# Fitting a minibinder to the loops of a murein L,D-transpeptidase

A surface made mostly of loops poses an awkward chemical problem. It mixes exposed aromatic rings with charged side chains and backbone groups that water already satisfies, so a binder has to cover the greasy parts without leaving polar groups buried and unpaired. The surface in question belonged to a murein L,D-transpeptidase from Devosia, possibly a single domain of it, and the binder was a 65-residue miniprotein.

Target sequence: MAAMGSSPTEPMVIRVYKQSSELEVWKRTNTGDYALFKTYEICNWSGELGPKFREGDYQSPEGFYDVTPGLMNPKSSYWLSFNVGFPNKFDRAWGRTGTNLMIHGDCKSVGCYAVTDDQIKEIYALARESFTGGNRSFQVQLLPFRMTDANMAANASSPHAAFWANLKEGTDLFDRNRKPPDWDVCEKRYVFNRNDPRTNPLDPLGACPAASDDRV

Starting binder: MSNLSLEEQLKKLLDDIPKEKTKKEFEKWRYMVYVVLDANDASPEKWDEIDKIADKIMEESFKEQ

Here is the predicted structure of the unmutated complex.
């Protein structure tokens, strides 16, 4: 941690890629840029590339989520876990349903996103330490694959292509700026760095504000 | 895109439910049905109808697995 110019109490981001079964933890450094701390292997996730639609569809969700302290579960039957917060504002705008969508230990479980017991201990500790630094939440990006132009082109015929293009708007901002974008929902789509979602939340069904050139 | 109506698309998918498919193959089939419902902006009542069908098949075919 110190070698990358960060500390346990700095804010973090989790990035998940279904296709490669990877979970990345990113940490804010002393320059203000986030840097990759560690990559973990996901031993199990459910369903297909694509969003979760419905309770019982055995589908791991995709989207942008904020995990707060209240979503942490130290007494899970999967050893340790945290809920990702499905359904979020986007999921609810589309009428999607589901409960207990978690990142958890015990690779034997069929669930949301499973890692080993040793891995979840480390991830859970990183999350708790970030909260002790005064951070209200950490962002989790649940993605079908690395959102490269090549992967978008390879999947252009998917019924999910428009949804993935919308997710790519946010992942491109993270990749370019090395800072997680703020996200909100209007016109039933994600918008990034358009508002402060805590103080000036958007109507998820309403018109989106005009784009700003100050996005970096 | 198919020119078939929602009801015609659902009939094709429901007629193609394999009797001997694995649980994973059935879950994939279920997800494909949901993709069709979503693309056609299906009513909440249609979603509930499909859920009941899929839940019953899952319970009867894979309960002990």
């Amino acid at each position: 941690m110190a070698a990358m110019g960060s500390s346990p109490t700095e804010p973090m981001v989790i990035r998940v890629y279904k296709q490669s079964s990877e979970l990345e933890v990113w940490k804010r450094t002393n320059t203000g840029d986030y840097a990759l701390f560690k990559t973990y292997e996901i031993c199990n996730w459910s369903g297909e590339l694509g969003p979760k639609f419905r309770e019982g569809d055995y589908q791991s969700p995709e989207g942008f989520y904020d995990v707060t302290p209240g979503l942490m579960n130290p007494k899970s039957s999967y050893w340790l876990s945290f809920n990702v917060g499905f359904p979020n504002k986007f999921d609810r705008a589309w009428g999607r349903t589901g409960t207990n969508l978690m990142i958890h230990g015990d690779c034997k479980s069929v669930g949301c996103y499973a890692v080993t017991d040793d891995q979840i201990k480390e991830i859970y500790a990183l999350a708790r330490e970030s909260f002790t630094g005064g951070n209200r939440s950490f962002q989790v990006q649940l993605l079908p694959f690395r959102m490269t132009d090549a992967n978008m082109a390879a999947n252009a015929s998917s019924p999910h292509a428009a949804f993935w293009a919308n997710l790519k708007e946010g992942t491109d901002l993270f990749d370019r700026n090395r800072k997680p974008p703020d996200w909100d929902v209007c016109e039933k789509r994600y918008v990034f760095n358009r508002n402060d979602p805590r103080t000036n939340p958007l109507d998820p069904l309403g018109a989106c504000p005009a784009a700003s050139d100050d996005r970096v | 895109m198919s020119n078939l109506s929602l009801e015609e698309q659902l009939k094709k998918l429901l007629d193609d439910i394999p009797k001997e498919k694995t649980k994973k193959e059935f879950e994939k089939w279920r997800y494909m049905v949901y993709v069709v419902l979503d693309a056609n902006d299906a009513s909440p009542e249609k979603w509930d109808e499909i859920d009941k069908i899929a839940d019953k098949i899952m319970e009867e075919s894979f309960k002990e697995q």

All structures here were modeled, and every effect on binding is a prediction drawn from them rather than a measurement.

In the starting model, the binder's second helix lay across target loop residues including Phe53, Arg54 and Tyr58, and reached Arg96, Pro159 and His160. Its third helix also met Phe53 and Arg54. Each mutant was built on, and compared with, the best design so far.

## 1. E27K, D38L and D48E

With E27K, D38L and D48E made together, the binder was predicted to bind much worse. Binder Glu27 had rested against target Tyr58, Asp38 had touched Phe53 and formed a salt bridge with Arg96, and Asp48, on the third helix, had paired with Arg54. The mutant could not be placed reliably on the target, so its new contacts were unknown. Leucine cannot form a salt bridge, which makes D38L a plausible cause, but the three swaps were not separated.

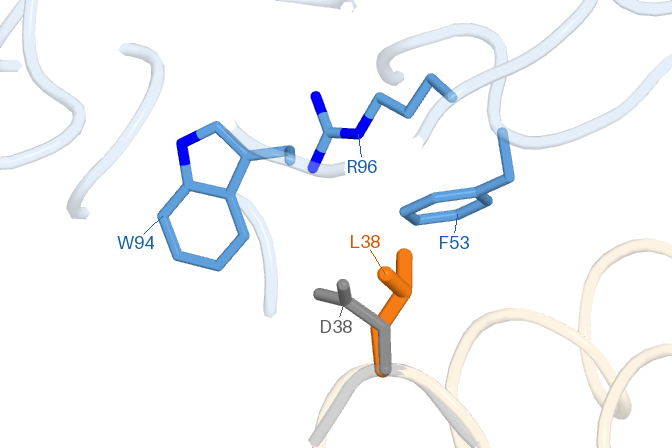
D38L is shown near target Phe53, Trp94 and Arg96 with the mutant laid onto the earlier pose, the old side chain in gray, the new in orange and target residues in blue. These views use one predicted model apiece and draw its polar contacts as dashes; the description keeps to bonds found in a majority of the models.

## 2. E27D and R30P

In silico, E27D with R30P lowered affinity, and no dependable binding mode emerged. Aspartate shortened the binder side chain that had reached target Tyr58. Binder Arg30 had only grazed Gly56, but it sat within the second helix, and proline lacks the amide hydrogen that a helix needs. A distorted helix was therefore one possible explanation.

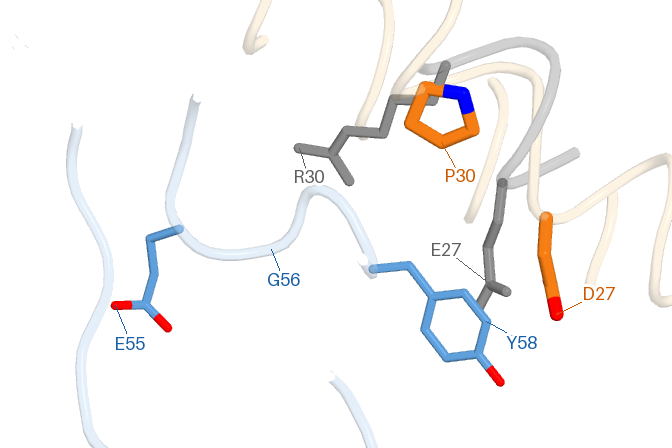
E27D and R30P are shown beside target Glu55, Gly56 and Tyr58.

## 3. Y31F

Carrying Y31F, the binder was impaired in predicted binding. Its Tyr31, on the second helix, had nestled among target Glu48, Gly50, Phe53, Gln59 and His160, making hydrogen bonds to His160 and the backbone of Pro51. Phenylalanine kept the ring and removed only the hydroxyl, yet the complex became uncertain. This suggested that the hydroxyl helped fix the ring in a partly polar pocket.

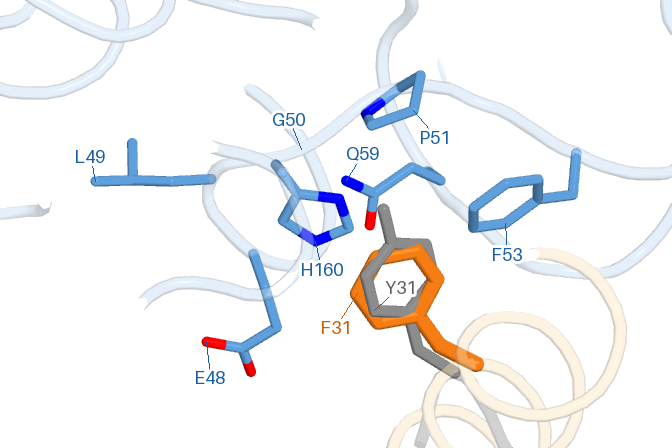
Y31F is shown among target Glu48, Gly50, Pro51, Phe53, Gln59 and His160.

## 4. Y31S

When Y31S was made, the binder was expected to bind far worse, again without a trustworthy pose. Serine offered a hydroxyl, but on a side chain probably too short to reach target Pro51 or fill the space beside Phe53. Together with Y31F, this implied that the pocket favored both the ring and the polar group at its tip.

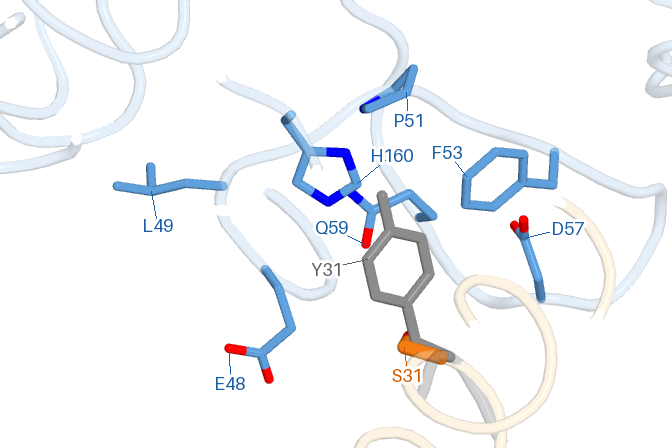
Y31S, laid onto the earlier pose, is shown with target Glu48, Pro51, Phe53, Gln59 and His160.

## 5. V35F, D51Q and M58Y

The swaps V35F, D51Q and M58Y sharply reduced computed affinity. Binder Val35 had fitted against target Phe53 and Pro159. On the binder's third helix, Asp51 had formed a salt bridge with Arg54, while Met58 had merely brushed the target's Tyr58. Phenylalanine may have crowded the interface, and glutamine gave up a useful charge, but with no reliable model of the complex neither explanation could be confirmed.

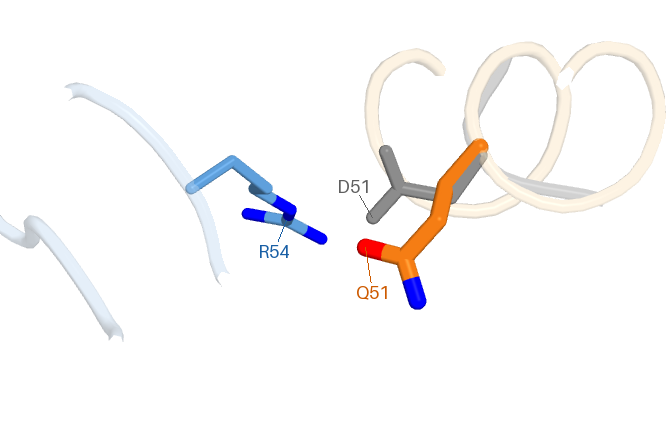
D51Q, laid onto the earlier pose, is shown next to target Arg54.

## 6. D38F

With D38F alone, the binder's predicted binding fell below that of the best design so far, and its placement was doubtful. An aromatic ring might seem a natural neighbor for target Phe53, but it replaced the carboxylate that had paired with Arg96. The likely lesson was that added greasy surface did not make up for that charge pair, though bulk may also have mattered.

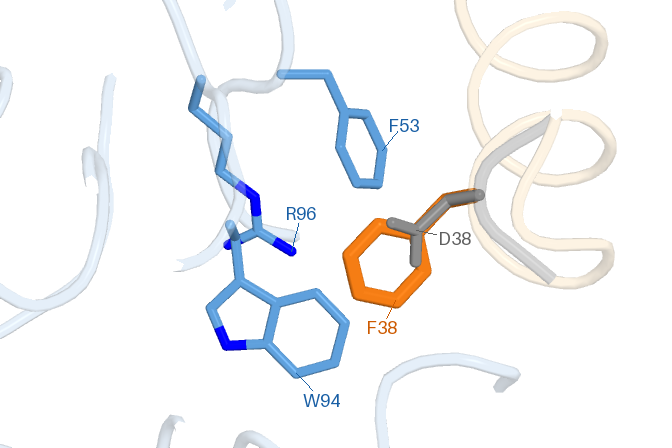
D38F, laid onto the earlier pose, is shown with target Phe53, Trp94 and Arg96.

## 7. R30M and V35A

Once R30M and V35A were introduced, the binder was predicted to bind much more weakly, and the modeling found no convincing pose. Methionine removed a binder charge at the rim, near target Gly56. Alanine trimmed away the methyl groups with which binder Val35 had met Phe53 and Pro159, perhaps leaving a gap. Either swap could have contributed.

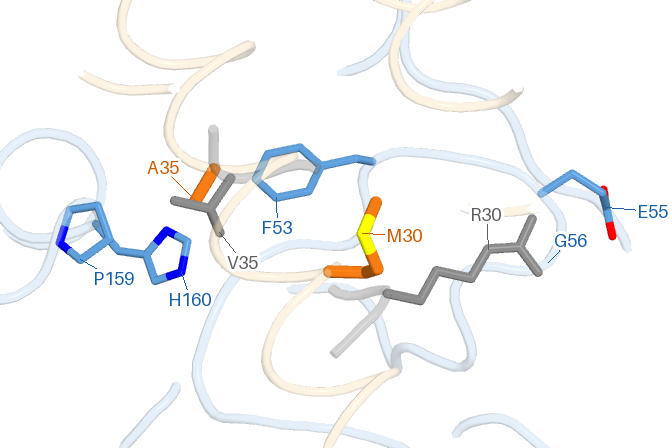
V35A and R30M are shown with target Phe53, Gly56, Pro159 and His160.

## 8. K28R, Y34G and D38E

In silico, K28R, Y34G and D38E caused a large drop in affinity and left the complex unresolved. Binder Lys28 had leaned on target Glu48, and Asp38 had paired with Arg96; both swaps kept the charge but changed the reach. Y34G was more drastic, deleting a ring that had covered Phe53, Arg54 and Asp57 and putting flexible glycine into a helix. It was the likeliest cause, although it was not tested alone.

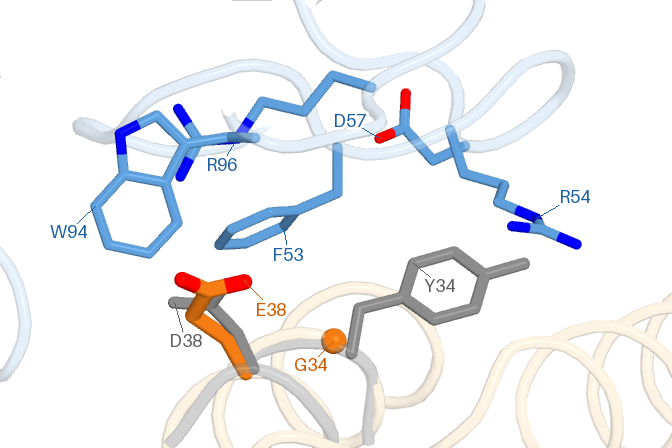
D38E and Y34G, laid onto the earlier pose, are shown with target Phe53, Arg54, Asp57, Trp94 and Arg96.

## 9. E27R and A39Q

Carrying E27R and A39Q, the binder was improved in predicted binding and became the best design so far. Its Arg27 lay against target Tyr58, as glutamate had, and a flat, positive guanidinium group generally suits an aromatic face. Binder Ala39, late in the second helix, had made no lasting contact, whereas Gln39 just reached Pro159. Both swaps were carried forward, with their separate contributions unknown.

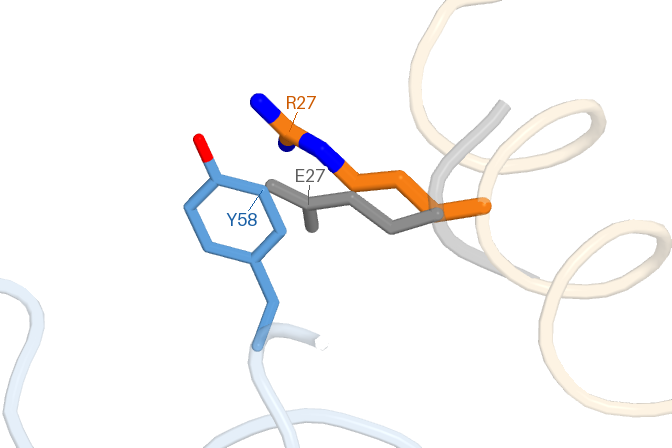
E27R is shown against target Tyr58.

## 10. R27F, D41E and F62L

When R27F, D41E and F62L were combined, the binder was expected to bind far worse and could not be positioned with confidence. Neither binder Asp41, in the loop after the second helix, nor Phe62, in the third helix, had been in steady contact with the target. Suspicion thus fell on the replacement of Arg27 beside target Tyr58, where a rigid, uncharged ring may have suited the polar surroundings poorly.

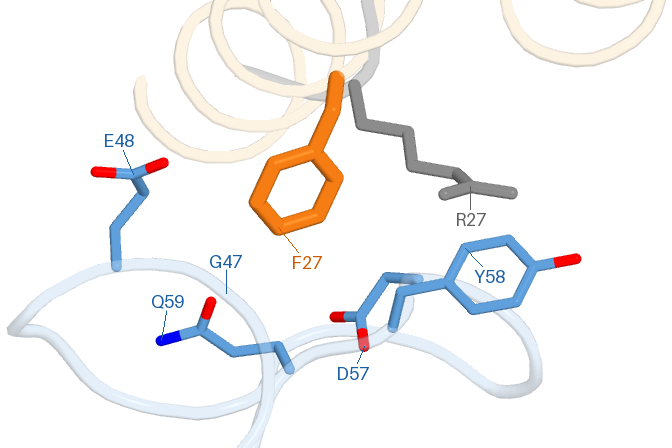
R27F, laid onto the earlier pose, is shown with target Glu48, Asp57, Tyr58 and Gln59.

## 11. E25A and Y34F

The pair E25A and Y34F raised computed affinity, and both swaps were kept. Binder Phe34 covered target Phe53, Arg54 and Asp57 just as tyrosine had, so this hydroxyl appeared dispensable, unlike that of binder Tyr31. Binder Asp38 also gained contact with Trp94. Position 25 stayed clear of the target, although alanine may have steadied the second helix. The contacts did not establish which swap helped.

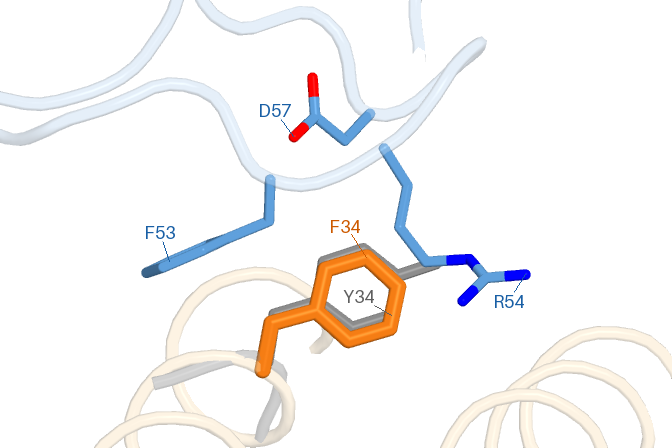
Y34F is shown with target Phe53, Arg54 and Asp57.

## 12. V35T

With V35T, the binder surpassed the best design so far in predicted binding and took its place. Threonine has nearly the shape of valine, with a hydroxyl in place of one methyl group. It kept the contacts with target Phe53 and Pro159 and added His160, while binder Gln39 gained a hydrogen bond to the Pro159 backbone. A compact, partly polar side chain seemed to suit this boundary between greasy and polar surface.

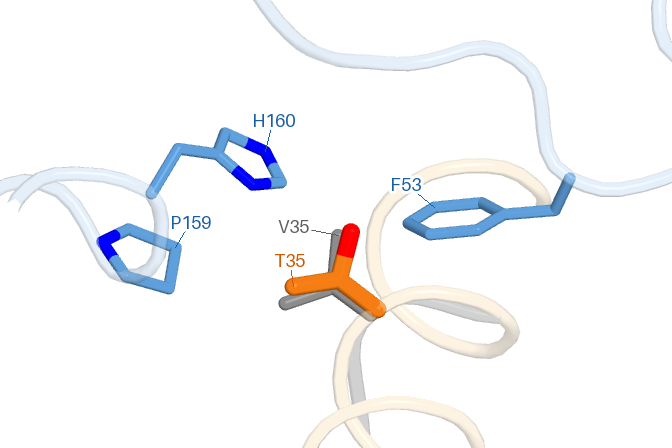
V35T is shown with target Phe53, Pro159 and His160.

## 13. D41E, D55K and F62L

After D41E, D55K and F62L, the binder was predicted to bind better, and all three swaps were carried forward. By this stage binder Asp41 had formed a salt bridge with target Lys188, and Glu41 preserved it. Binder positions 55 and 62, on the third helix, made no steady target contact before or after, and Tyr31 lost some packing against Pro51. The contacts therefore did not explain the gain. Because D41E and F62L were tolerated here, R27F looked more likely to have caused the loss in mutant 10.

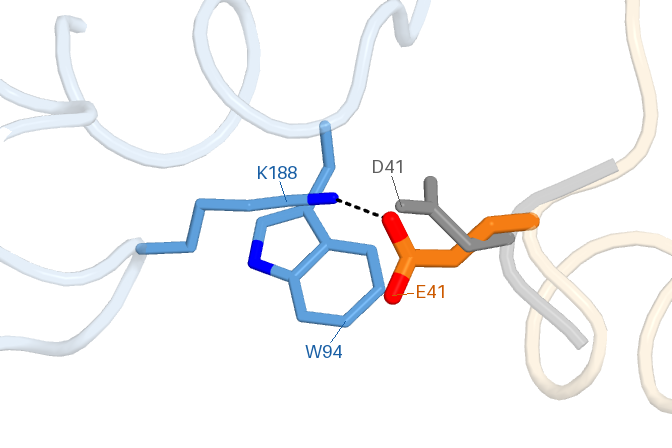
D41E is shown near target Trp94 and Lys188.

## 14. R27K, T35W and D38S

In silico, R27K, T35W and D38S lowered affinity greatly. Binder Lys27 did not hold the contact with target Tyr58, suggesting that positive charge alone could not stand in for arginine. Ser38 still touched Phe53 but lost Trp94 and the Arg96 salt bridge. Trp35 kept threonine's neighbors, and binder Met32 gained contact with Pro159, yet the hydrogen bond from Gln39 disappeared, perhaps because the large ring shifted the helix. The damage could not be assigned to one swap.

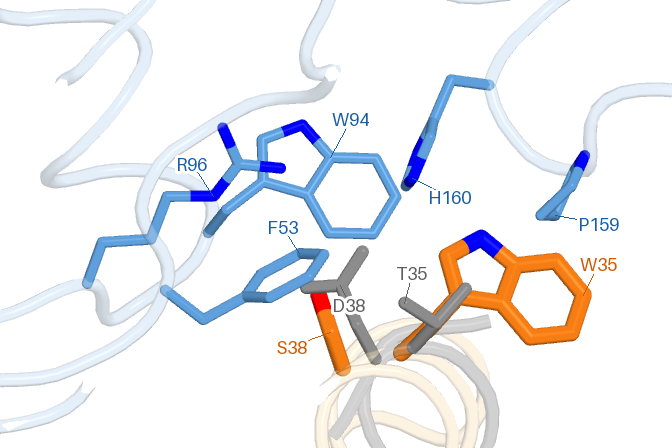
T35W and D38S are shown with target Phe53, Trp94, Arg96, Pro159 and His160.

## 15. Y31F and W47L

Carrying Y31F and W47L, the binder was weakened in predicted binding. Its Phe31 occupied the tyrosine's pocket but lacked the hydrogen bond to the backbone of target Pro51, consistent with mutant 3. On the third helix, Trp47 had spanned Phe53 and Arg54, whereas the smaller leucine reached only Arg54. Binder Thr35 gained a hydrogen bond to His160 but left Phe53, and Asp51 lost its salt bridge with Arg54. Both swaps may have loosened the fit.

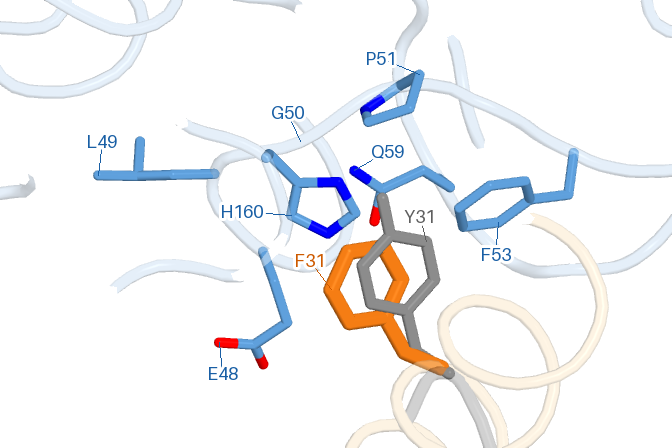
Y31F is shown with target Glu48, Gly50, Pro51, Phe53, Gln59 and His160.

## 16. R27H and D38L

When R27H and D38L were made, the binder was expected to bind worse. Its His27 still met target Tyr58, and Leu38 still lay against Phe53 and Trp94, but the Arg96 salt bridge was gone. Binder Arg30 picked up contact with Asp57 as Phe34 lost it, and Thr35 drew away from Phe53 and His160. The result agreed with D38F in suggesting that packing could not replace the charge, although His27 may have shared responsibility.

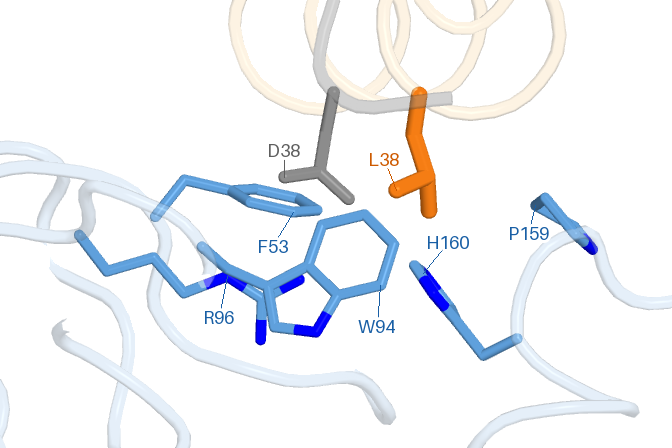
D38L is shown with target Phe53, Trp94, Arg96, Pro159 and His160.

## The best design

Mutant 13 was the best design overall, with a confidently modeled interface and far better predicted binding than the start. It carried E25A, E27R, Y34F, V35T, A39Q, D41E, D55K and F62L.

Final binder: MSNLSLEEQLKKLLDDIPKEKTKKAFRKWRYMVFTVLDQNEASPEKWDEIDKIAKKIMEESLKEQ

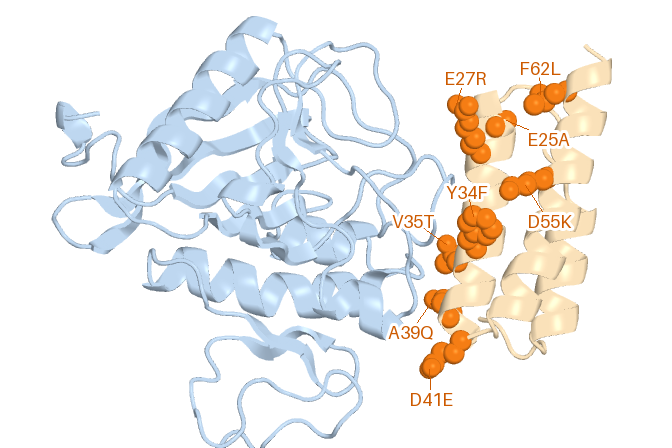
The final complex is shown with the target in pale blue, the binder in pale orange and the side chains that differ from the start as orange spheres.

## What this target wants from a binder

The predictions favored a binder that surrounded target Phe53 with Tyr31, Phe34, Thr35, Asp38 and Trp47. The clearest evidence came from single swaps: position 31 preferred tyrosine, with its hydroxyl reaching the Pro51 backbone; position 35 preferred threonine to valine; and position 38 preferred aspartate, paired with Arg96, to phenylalanine. Combined swaps suggested keeping aromatic rings at 34 and 47, and arginine at 27 against Tyr58.

Around this center, the favored model placed binder acids opposite target bases, with Asp48 and Asp51 at Arg54 and Glu41 at Lys188. Binder Arg30 and Gln39 made hydrogen bonds to the target backbone at Gly56 and Pro159, and Lys28 rested on Glu48.

The predictions argued against removing the hydroxyl or ring at 31 and against trading the charge at 38 for greasy bulk. More tentatively, because these swaps came with others, they disfavored large rings or alanine at 35, and proline or glycine within the second helix.